Student: A tyrosine on a helix of the Lj965 prophage protein meets two helices of a 69-residue minibinder. How is the interface arranged around it?

The target sequence is MRLKDSDLITVYLREPMNTQDDEGYSICGWGDPQPIRMNVQSAGGTVNAQLYGKDIKYIKTCKYQGDLLAEGHGEGFGVCLKVSSSSDPDYKITAIQEFSTHKNVTLERIKRDEQND

The starting binder is GPEEEEELAEEAFMLWVFARYLRNMISRRLLRRIERLYRGIRREPEKYRRELEELRREFRRQVRRRRRQ

The two are predicted to dock like this:
């Protein structure tokens, strides 16, 4: 698998973390942004996407060649894709599959009411 | 070749991702068959090649039926 640098964009990975409010109670939050480079494509651009309806356009299919994500490590992490790295992430990693030269990573758009779920 | 087999595995992965995302529109039996395919196709691509095509067609049919309702 040979990914050209021009096919990659920088997105920001956010690990889910417990933090504390001013009263010391644990709250769910997002860790500091970690920049990663991925090829990101909309699933909605395929014949299968046209057949299954517009909802699958909220799935992103990515190819990743770094070491911060692996099967069993990274599912549930947030990704700041169309929002700033300091914002709450707009996407969540839902599946990772490793191949010999790359990893396939799927993202699903986070609904605001289901964030951190 | 190796590239063709990797493409099959990627197609199975994506079918599984879509089936999981749309699982309320398909039977549990179909979801289980797709998951078995996804887990097995990398080790035995020729065994599962025809089943991949059949399961994609069945998935499309069940989703289309639910959208008409």
């Amino acid at each position: 698998m040979r990914l050209k640098d021009s096919d990659l964009i920088t997105v920001y990975l956010r690990e889910p973390m417990n933090t504390q409010d001013d009263e010391g109670y644990s709250i769910c939050g997002w860790g500091d942004p970690q920049p990663i480079r991925m090829n990101v494509q909309s699933a909605g651009g395929t014949v299968n996407a046209q057949l299954y309806g517009k909802d699958i356009k909220y799935i992103k299919t990515c190819k990743y060649q770094g070491d911060l994500l692996a099967e069993g490590h990274g599912e549930g992490f947030g990704v700041c894709l169309k929002v700033s790295s300091s914002s709450d992430p707009d996407y969540k990693i839902t599946a990772i599959q490793e191949f010999s030269t790359h990893k396939n990573v799927t993202l699903e758009r986070i609904k605001r009411d289901e964030q951190n779920d | 070749g190796p590239e063709e087999e990797e493409e099959l595995a990627e197609e199975a992965f994506m079918l599984w991702v879509f089936a999981r995302y749309l699982r309320n529109m398909i039977s549990r039996r179909l979801l289980r068959r797709i998951e078995r395919l996804y887990r097995g196709i990398r080790r035995e691509p020729e065994k599962y090649r025809r089943e991949l095509e059949e399961l994609r067609r069945e998935f499309r049919r069940q989703v289309r039926r639910r959208r008409r309702q």

Tutor: The structures here are predicted, and every binding outcome is computed from them, not measured. That tyrosine is target Y52, surrounded by binder F18 and L22 on helix 1 and F59, R60 and V63 on helix 3. Helix 1 also crosses the target's strands, placing binder F13 against target A95, Q97, N104 and T106. From helix 2, binder R42 reaches the backbone of target E98.

Student: Taking the best design so far as the parent in each round, what happens to binding if we go with R20L?

Tutor: It is predicted to get weaker. R20, on helix 1, hydrogen-bonds to the backbone of target T94, which a leucine side chain cannot do. That loss is a plausible cause, but the variant cannot be placed reliably, so its contacts are unknown.

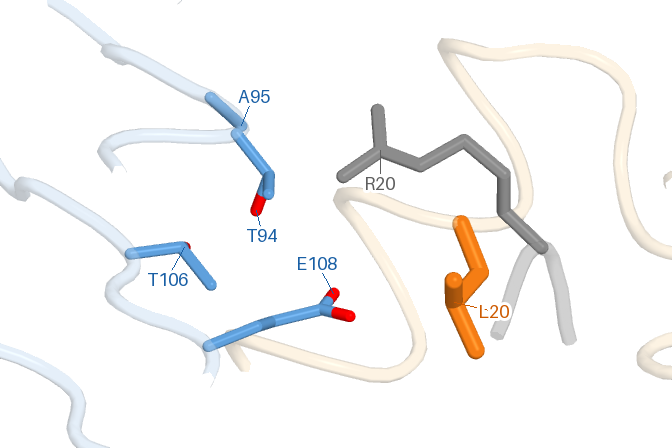
R20L is shown near target T94, A95, T106 and E108, with the old side chain gray, the new one orange and target residues blue. These views use one predicted model apiece and draw its polar contacts as dashes; some don't hold up in repeat predictions, and the text doesn't count them.

Student: Tell me whether E7R with Y21F affects how the binder binds the target.

Tutor: It seems to: predicted binding improves, and both changes enter the parent. Position 7 on helix 1 has no consistent contact either way. Without its hydroxyl, residue 21 gives up a hydrogen bond to the target D55 backbone, stays against D55, I59 and E108, and trades I56 for Y58. Backbone hydrogen bonds also appear from binder A9 to target Q97 and binder L15 to target Y52, while a few other contacts go. A plain ring may settle better here, though neither change is tested alone.

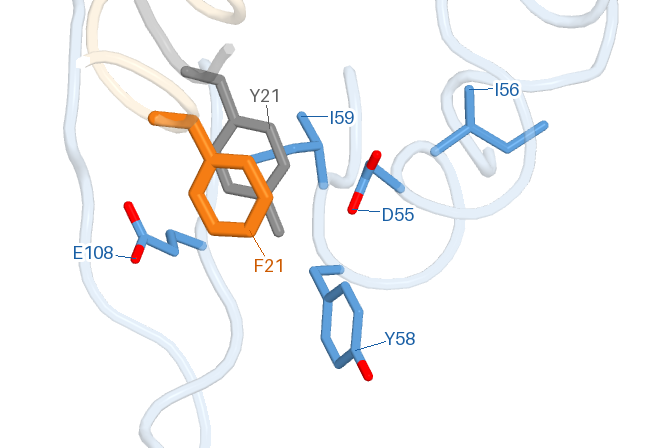
Y21F is shown among target D55, I56, Y58, I59 and E108.

Student: Can L15F with L22K be regarded as beneficial for engaging the target?

Tutor: No, the pair is predicted to be detrimental. On helix 1, F15 rests against target Y52 in place of the backbone hydrogen bond. K22 adds a salt bridge to its contact with target D55, but binder R67 loses its own bridge to that aspartate, so the lysine may merely displace an existing partner.

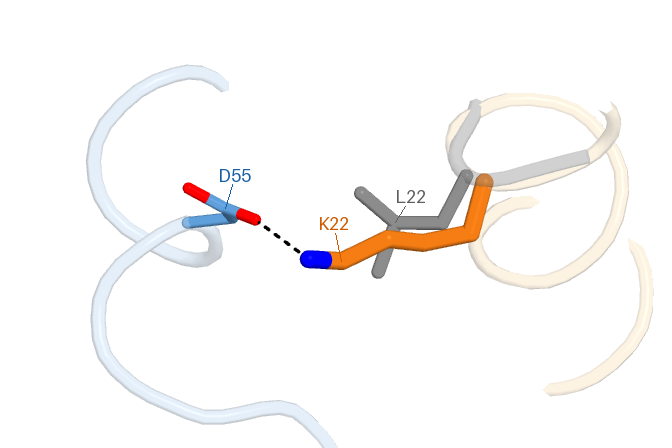
L22K is shown beside target D55.

Student: If L15Y and R42L went into the binder, would the complex be more or less stable?

Tutor: Far less stable, as modelled. In the parent, the L15 backbone bonds to target Y52, and R42 to the target E98 backbone. Leucine cannot replace arginine's bond, and tyrosine adds bulk at 15, but with no trustworthy pose the cause stays uncertain.

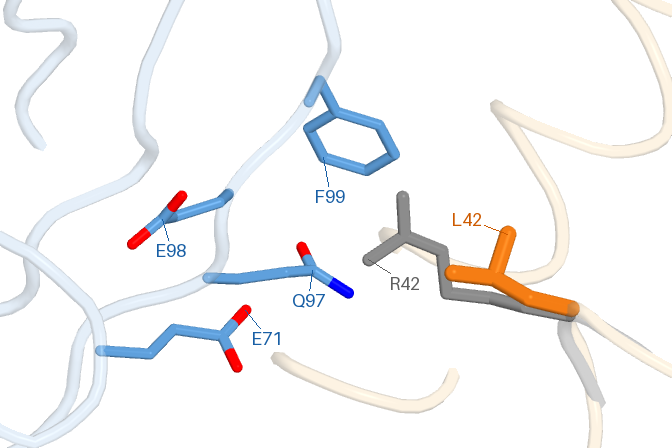
R42L is laid onto the parent's pose near target E71, Q97, E98 and F99.

Student: What happens to binding with F59Y?

Tutor: It improves in the prediction, and Y59 joins the parent. Both rings lie against target Y52 from helix 3, and binder F18 gains a contact with target D55. The added hydroxyl shows no hydrogen bond to the target, so the contacts do not fully explain the gain.

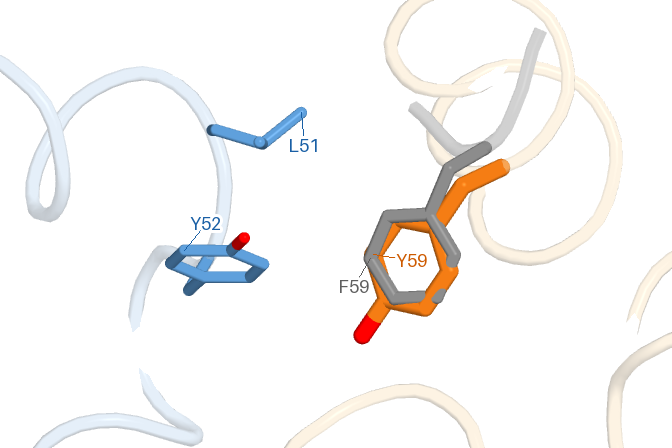
F59Y is shown beside target L51 and Y52.

Student: Tell me whether L15R with R42N affects binding.

Tutor: It seems to: predicted binding weakens greatly, and no dependable pose emerges. In this parent, R42 forms a salt bridge with target E71 as well as its bond to E98. Asparagine is uncharged and probably too short to serve, while R15 would put a charge near target Y52. Either change could be responsible.

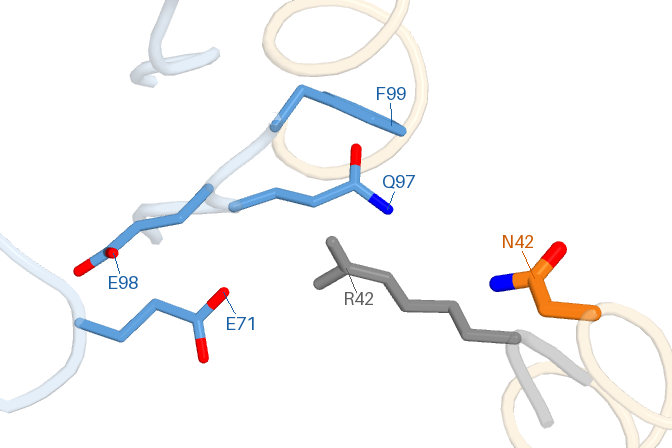
R42N is laid onto the parent's pose near target E71, Q97, E98 and F99.

Student: Can L15I with F18V be regarded as beneficial?

Tutor: No, the computed effect is strongly detrimental. From helix 1, F18 spans target A43, Y52, D55, I56 and I59, whereas valine reaches only Y52 and I56. I15 touches target Y52 without the backbone bond, and binder M14 leaves target T61. An underfilled hydrophobic patch is a likely contributor, though the two changes are not separated.

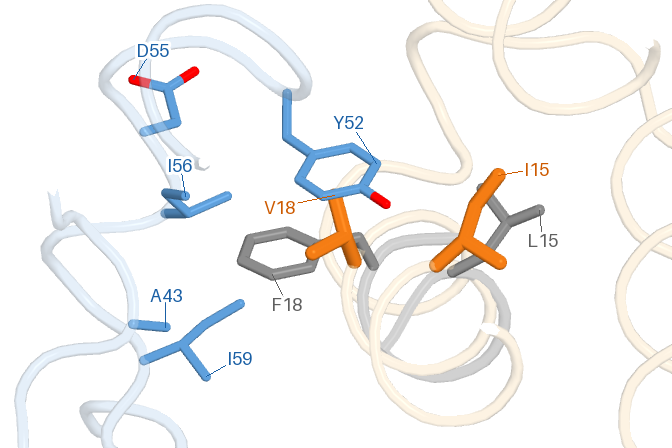
F18V and L15I are shown with target A43, Y52, D55, I56 and I59.

Student: With L15M and R60I, would the complex be more or less stable?

Tutor: Less stable, by prediction. On helix 3, isoleucine meets target L51 as R60 does. M15 only grazes target Y52 and loses the backbone bond, and binder F18 loses target D55, suggesting a looser fit along the target's helix.

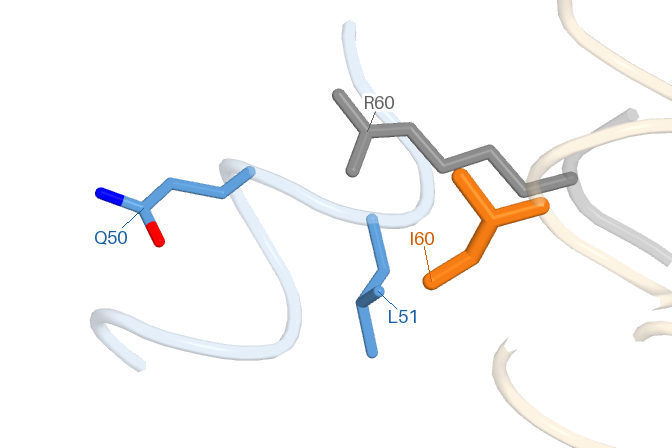
R60I is shown near target Q50 and L51.

Student: What happens if we go with F21H and R56M?

Tutor: Modelled binding gets much weaker. H21 hydrogen-bonds to target E108 and still meets Y58, but loses D55 and I59. On helix 3, M56 keeps arginine's contact with target L51. The new bond may be poor compensation for the packing that a larger, less polar ring provides.

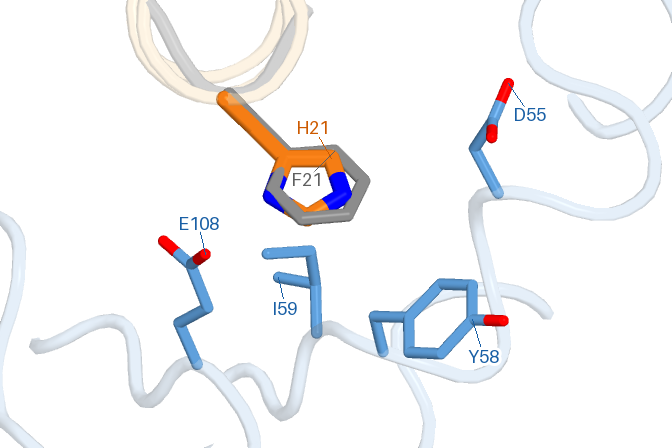
F21H is shown among target D55, Y58, I59 and E108.

Student: Tell me whether A9M with W16F affects binding.

Tutor: It seems to: computed binding weakens. Both helix 1 positions keep their contacts, 9 with target Q97 and F99, and 16 faintly with target A95. Elsewhere some packing is gained, but binder E10, R20 and R42 lose hydrogen bonds to target N104, T94 and E98, respectively. The binder may sit differently on the strands.

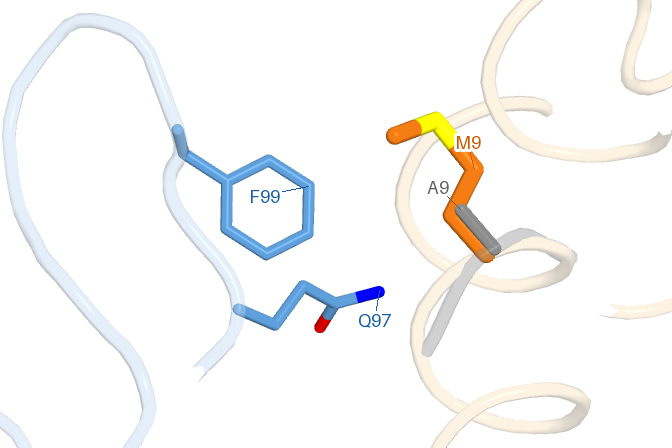
A9M is shown beside target Q97 and F99.

Student: Can F21S with L22A be regarded as beneficial for engagement?

Tutor: No, it is predicted to be highly detrimental. Serine only brushes target I59 and E108 and gives up D55 and Y58, while alanine loses leucine's contact with D55. The bond from binder L15 to target Y52 also goes. Together, these small side chains probably leave too much of the patch uncovered.

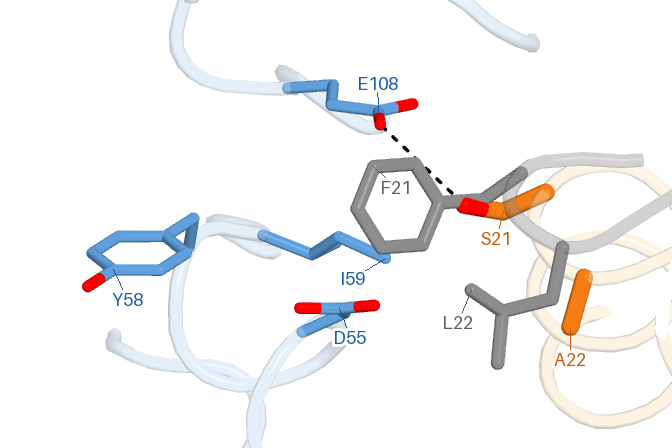
F21S and L22A are shown with target D55, Y58, I59 and E108.

Student: If R56M went in alone, would the complex be more or less stable?

Tutor: About equally stable in the model, so the parent keeps R56. Either side chain lies against target L51, suggesting that this contact needs no charge. It also points to F21H as the main cause of the large predicted loss when the two are paired.

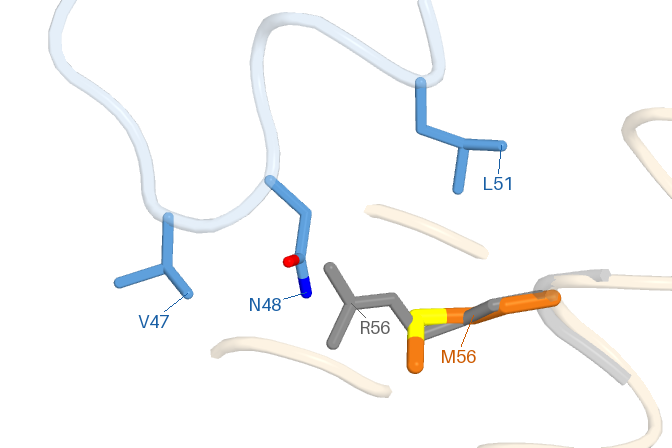
R56M is shown near target V47, N48 and L51.

Student: What happens to binding if we choose F13W?

Tutor: It is expected to get much weaker. From helix 1, F13 covers target A95, I96, Q97 and T106. Tryptophan keeps Q97 but otherwise moves to N104 and V105, and binder A9 and E10 lose their hydrogen bonds to target Q97 and N104. The double ring seems too large for phenylalanine's seat.

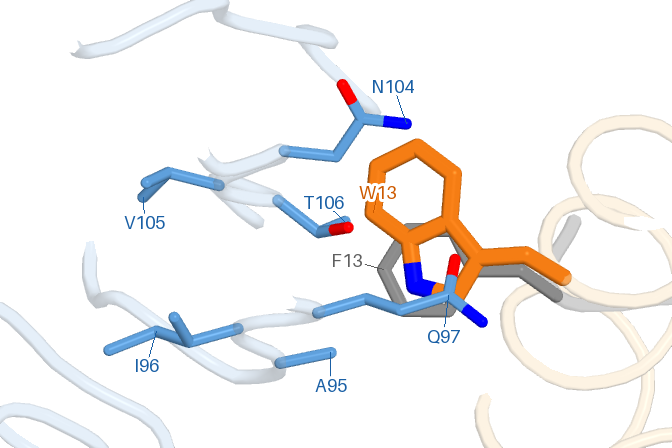
F13W is shown with target A95, I96, Q97, N104, V105 and T106.

Student: Tell me whether Y59I with R67V affects binding.

Tutor: It seems to: predicted binding weakens sharply. On helix 3, I59 scarcely reaches target Y52, and V67 cannot keep the salt bridge to target D55. Binder F18 loses both those target residues, and binder L15 its bond to Y52, so helix 3 may help hold helix 1 in place. The blame cannot be divided between the changes.

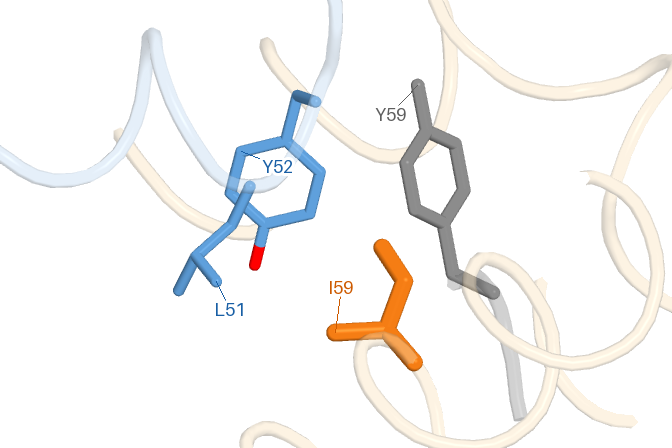
Y59I is shown beside target L51 and Y52.

Student: Can E6M with L22V be regarded as beneficial?

Tutor: Yes, it is beneficial in the prediction, and both changes enter the parent. Near the start of helix 1, methionine takes over glutamate's contact with target F99, plausibly a better match for that nonpolar ring. V22 touches target D55 more lightly than leucine does, while binder L15 gains packing with target Y52 and binder Y59 with target L51. Either change could account for the gain.

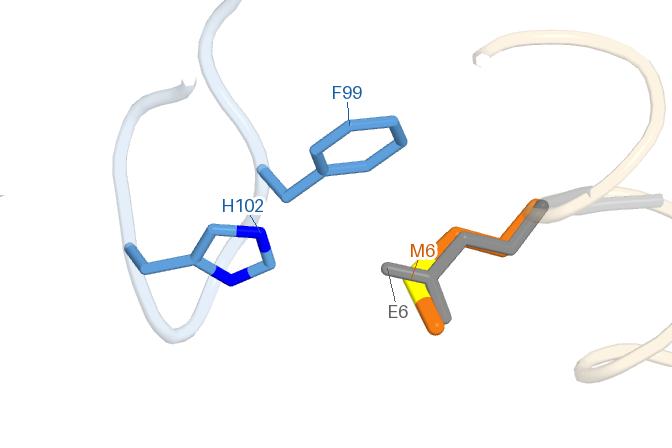
E6M is shown near target F99 and H102.

Student: If Y59K went into the binder, would the complex be more or less stable?

Tutor: Less stable, as computed. Lysine lies along target Y52 and hydrogen-bonds to it, but loses L51, and binder L15 loses both its bond and its packing with Y52. A flexible chain apparently supports this cluster less well than a ring.

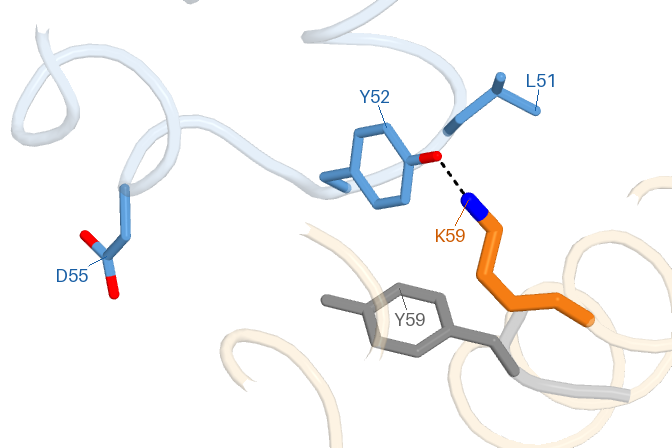
Y59K is shown with target L51, Y52 and D55.

Student: What happens to binding with A9L and E11A?

Tutor: Nothing really; predicted binding is roughly unchanged, and the parent stays. On helix 1, L9 keeps the backbone bond to target Q97 and the contact with F99, while residue 11 only skims target Y52 either way. Position 9 seems to have room for more than alanine, at least in this pairing.

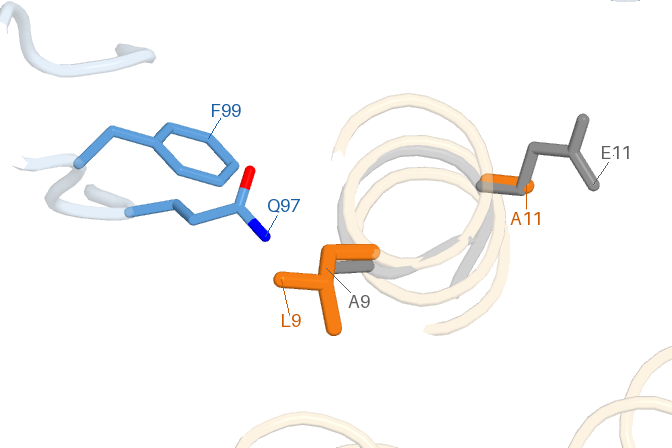
A9L and E11A are shown with target Q97 and F99.

Student: Which design comes out best overall?

Tutor: The one carrying E6M, E7R, Y21F, L22V and F59Y. It is predicted to bind far better than the start, with a confidently modelled interface.

Its sequence is GPEEEMRLAEEAFMLWVFARFVRNMISRRLLRRIERLYRGIRREPEKYRRELEELRREYRRQVRRRRRQ

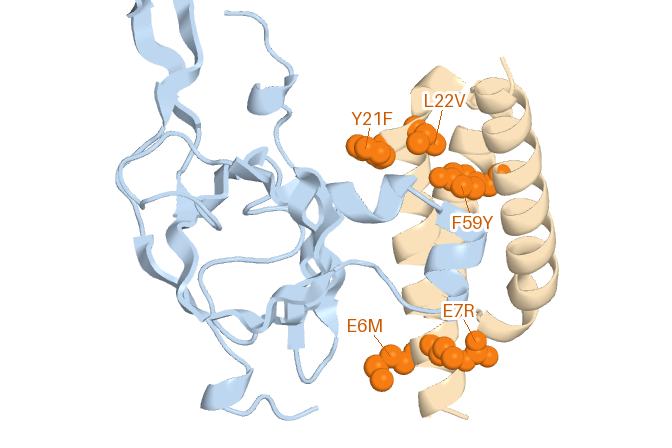
The whole final complex is shown with the target pale blue, the binder pale orange and side chains that differ from the start as orange spheres.

Student: So what does this target want from a binder?

Tutor: The predictions favor three phenylalanines along helix 1: F13 on the strands around target A95 and T106, F18 among target Y52, I56 and I59, and F21 against target Y58, I59 and E108. On helix 3 they favor a ring at 59, preferably tyrosine, against target L51 and Y52. Around this core, the favored design keeps arginines as polar anchors, R20 for the target T94 backbone, R42 for target E71 and E98, and R67 for target D55, though only R20 is tested alone. Methionine at 6, against target F99, and valine at 22 are favored as a pair, while 56 and perhaps 9 and 11 allow some freedom.

The predictions argue against tryptophan at 13, small or more polar replacements for the rings at 18 and 21, and nonaromatic residues at 59, although some of that evidence comes from paired changes. Leucine is the safer choice at 15, since every replacement fares worse, always alongside another change. They also discourage trading ring packing for a new hydrogen bond, an exchange that accompanies weaker predicted binding at both 21 and 59.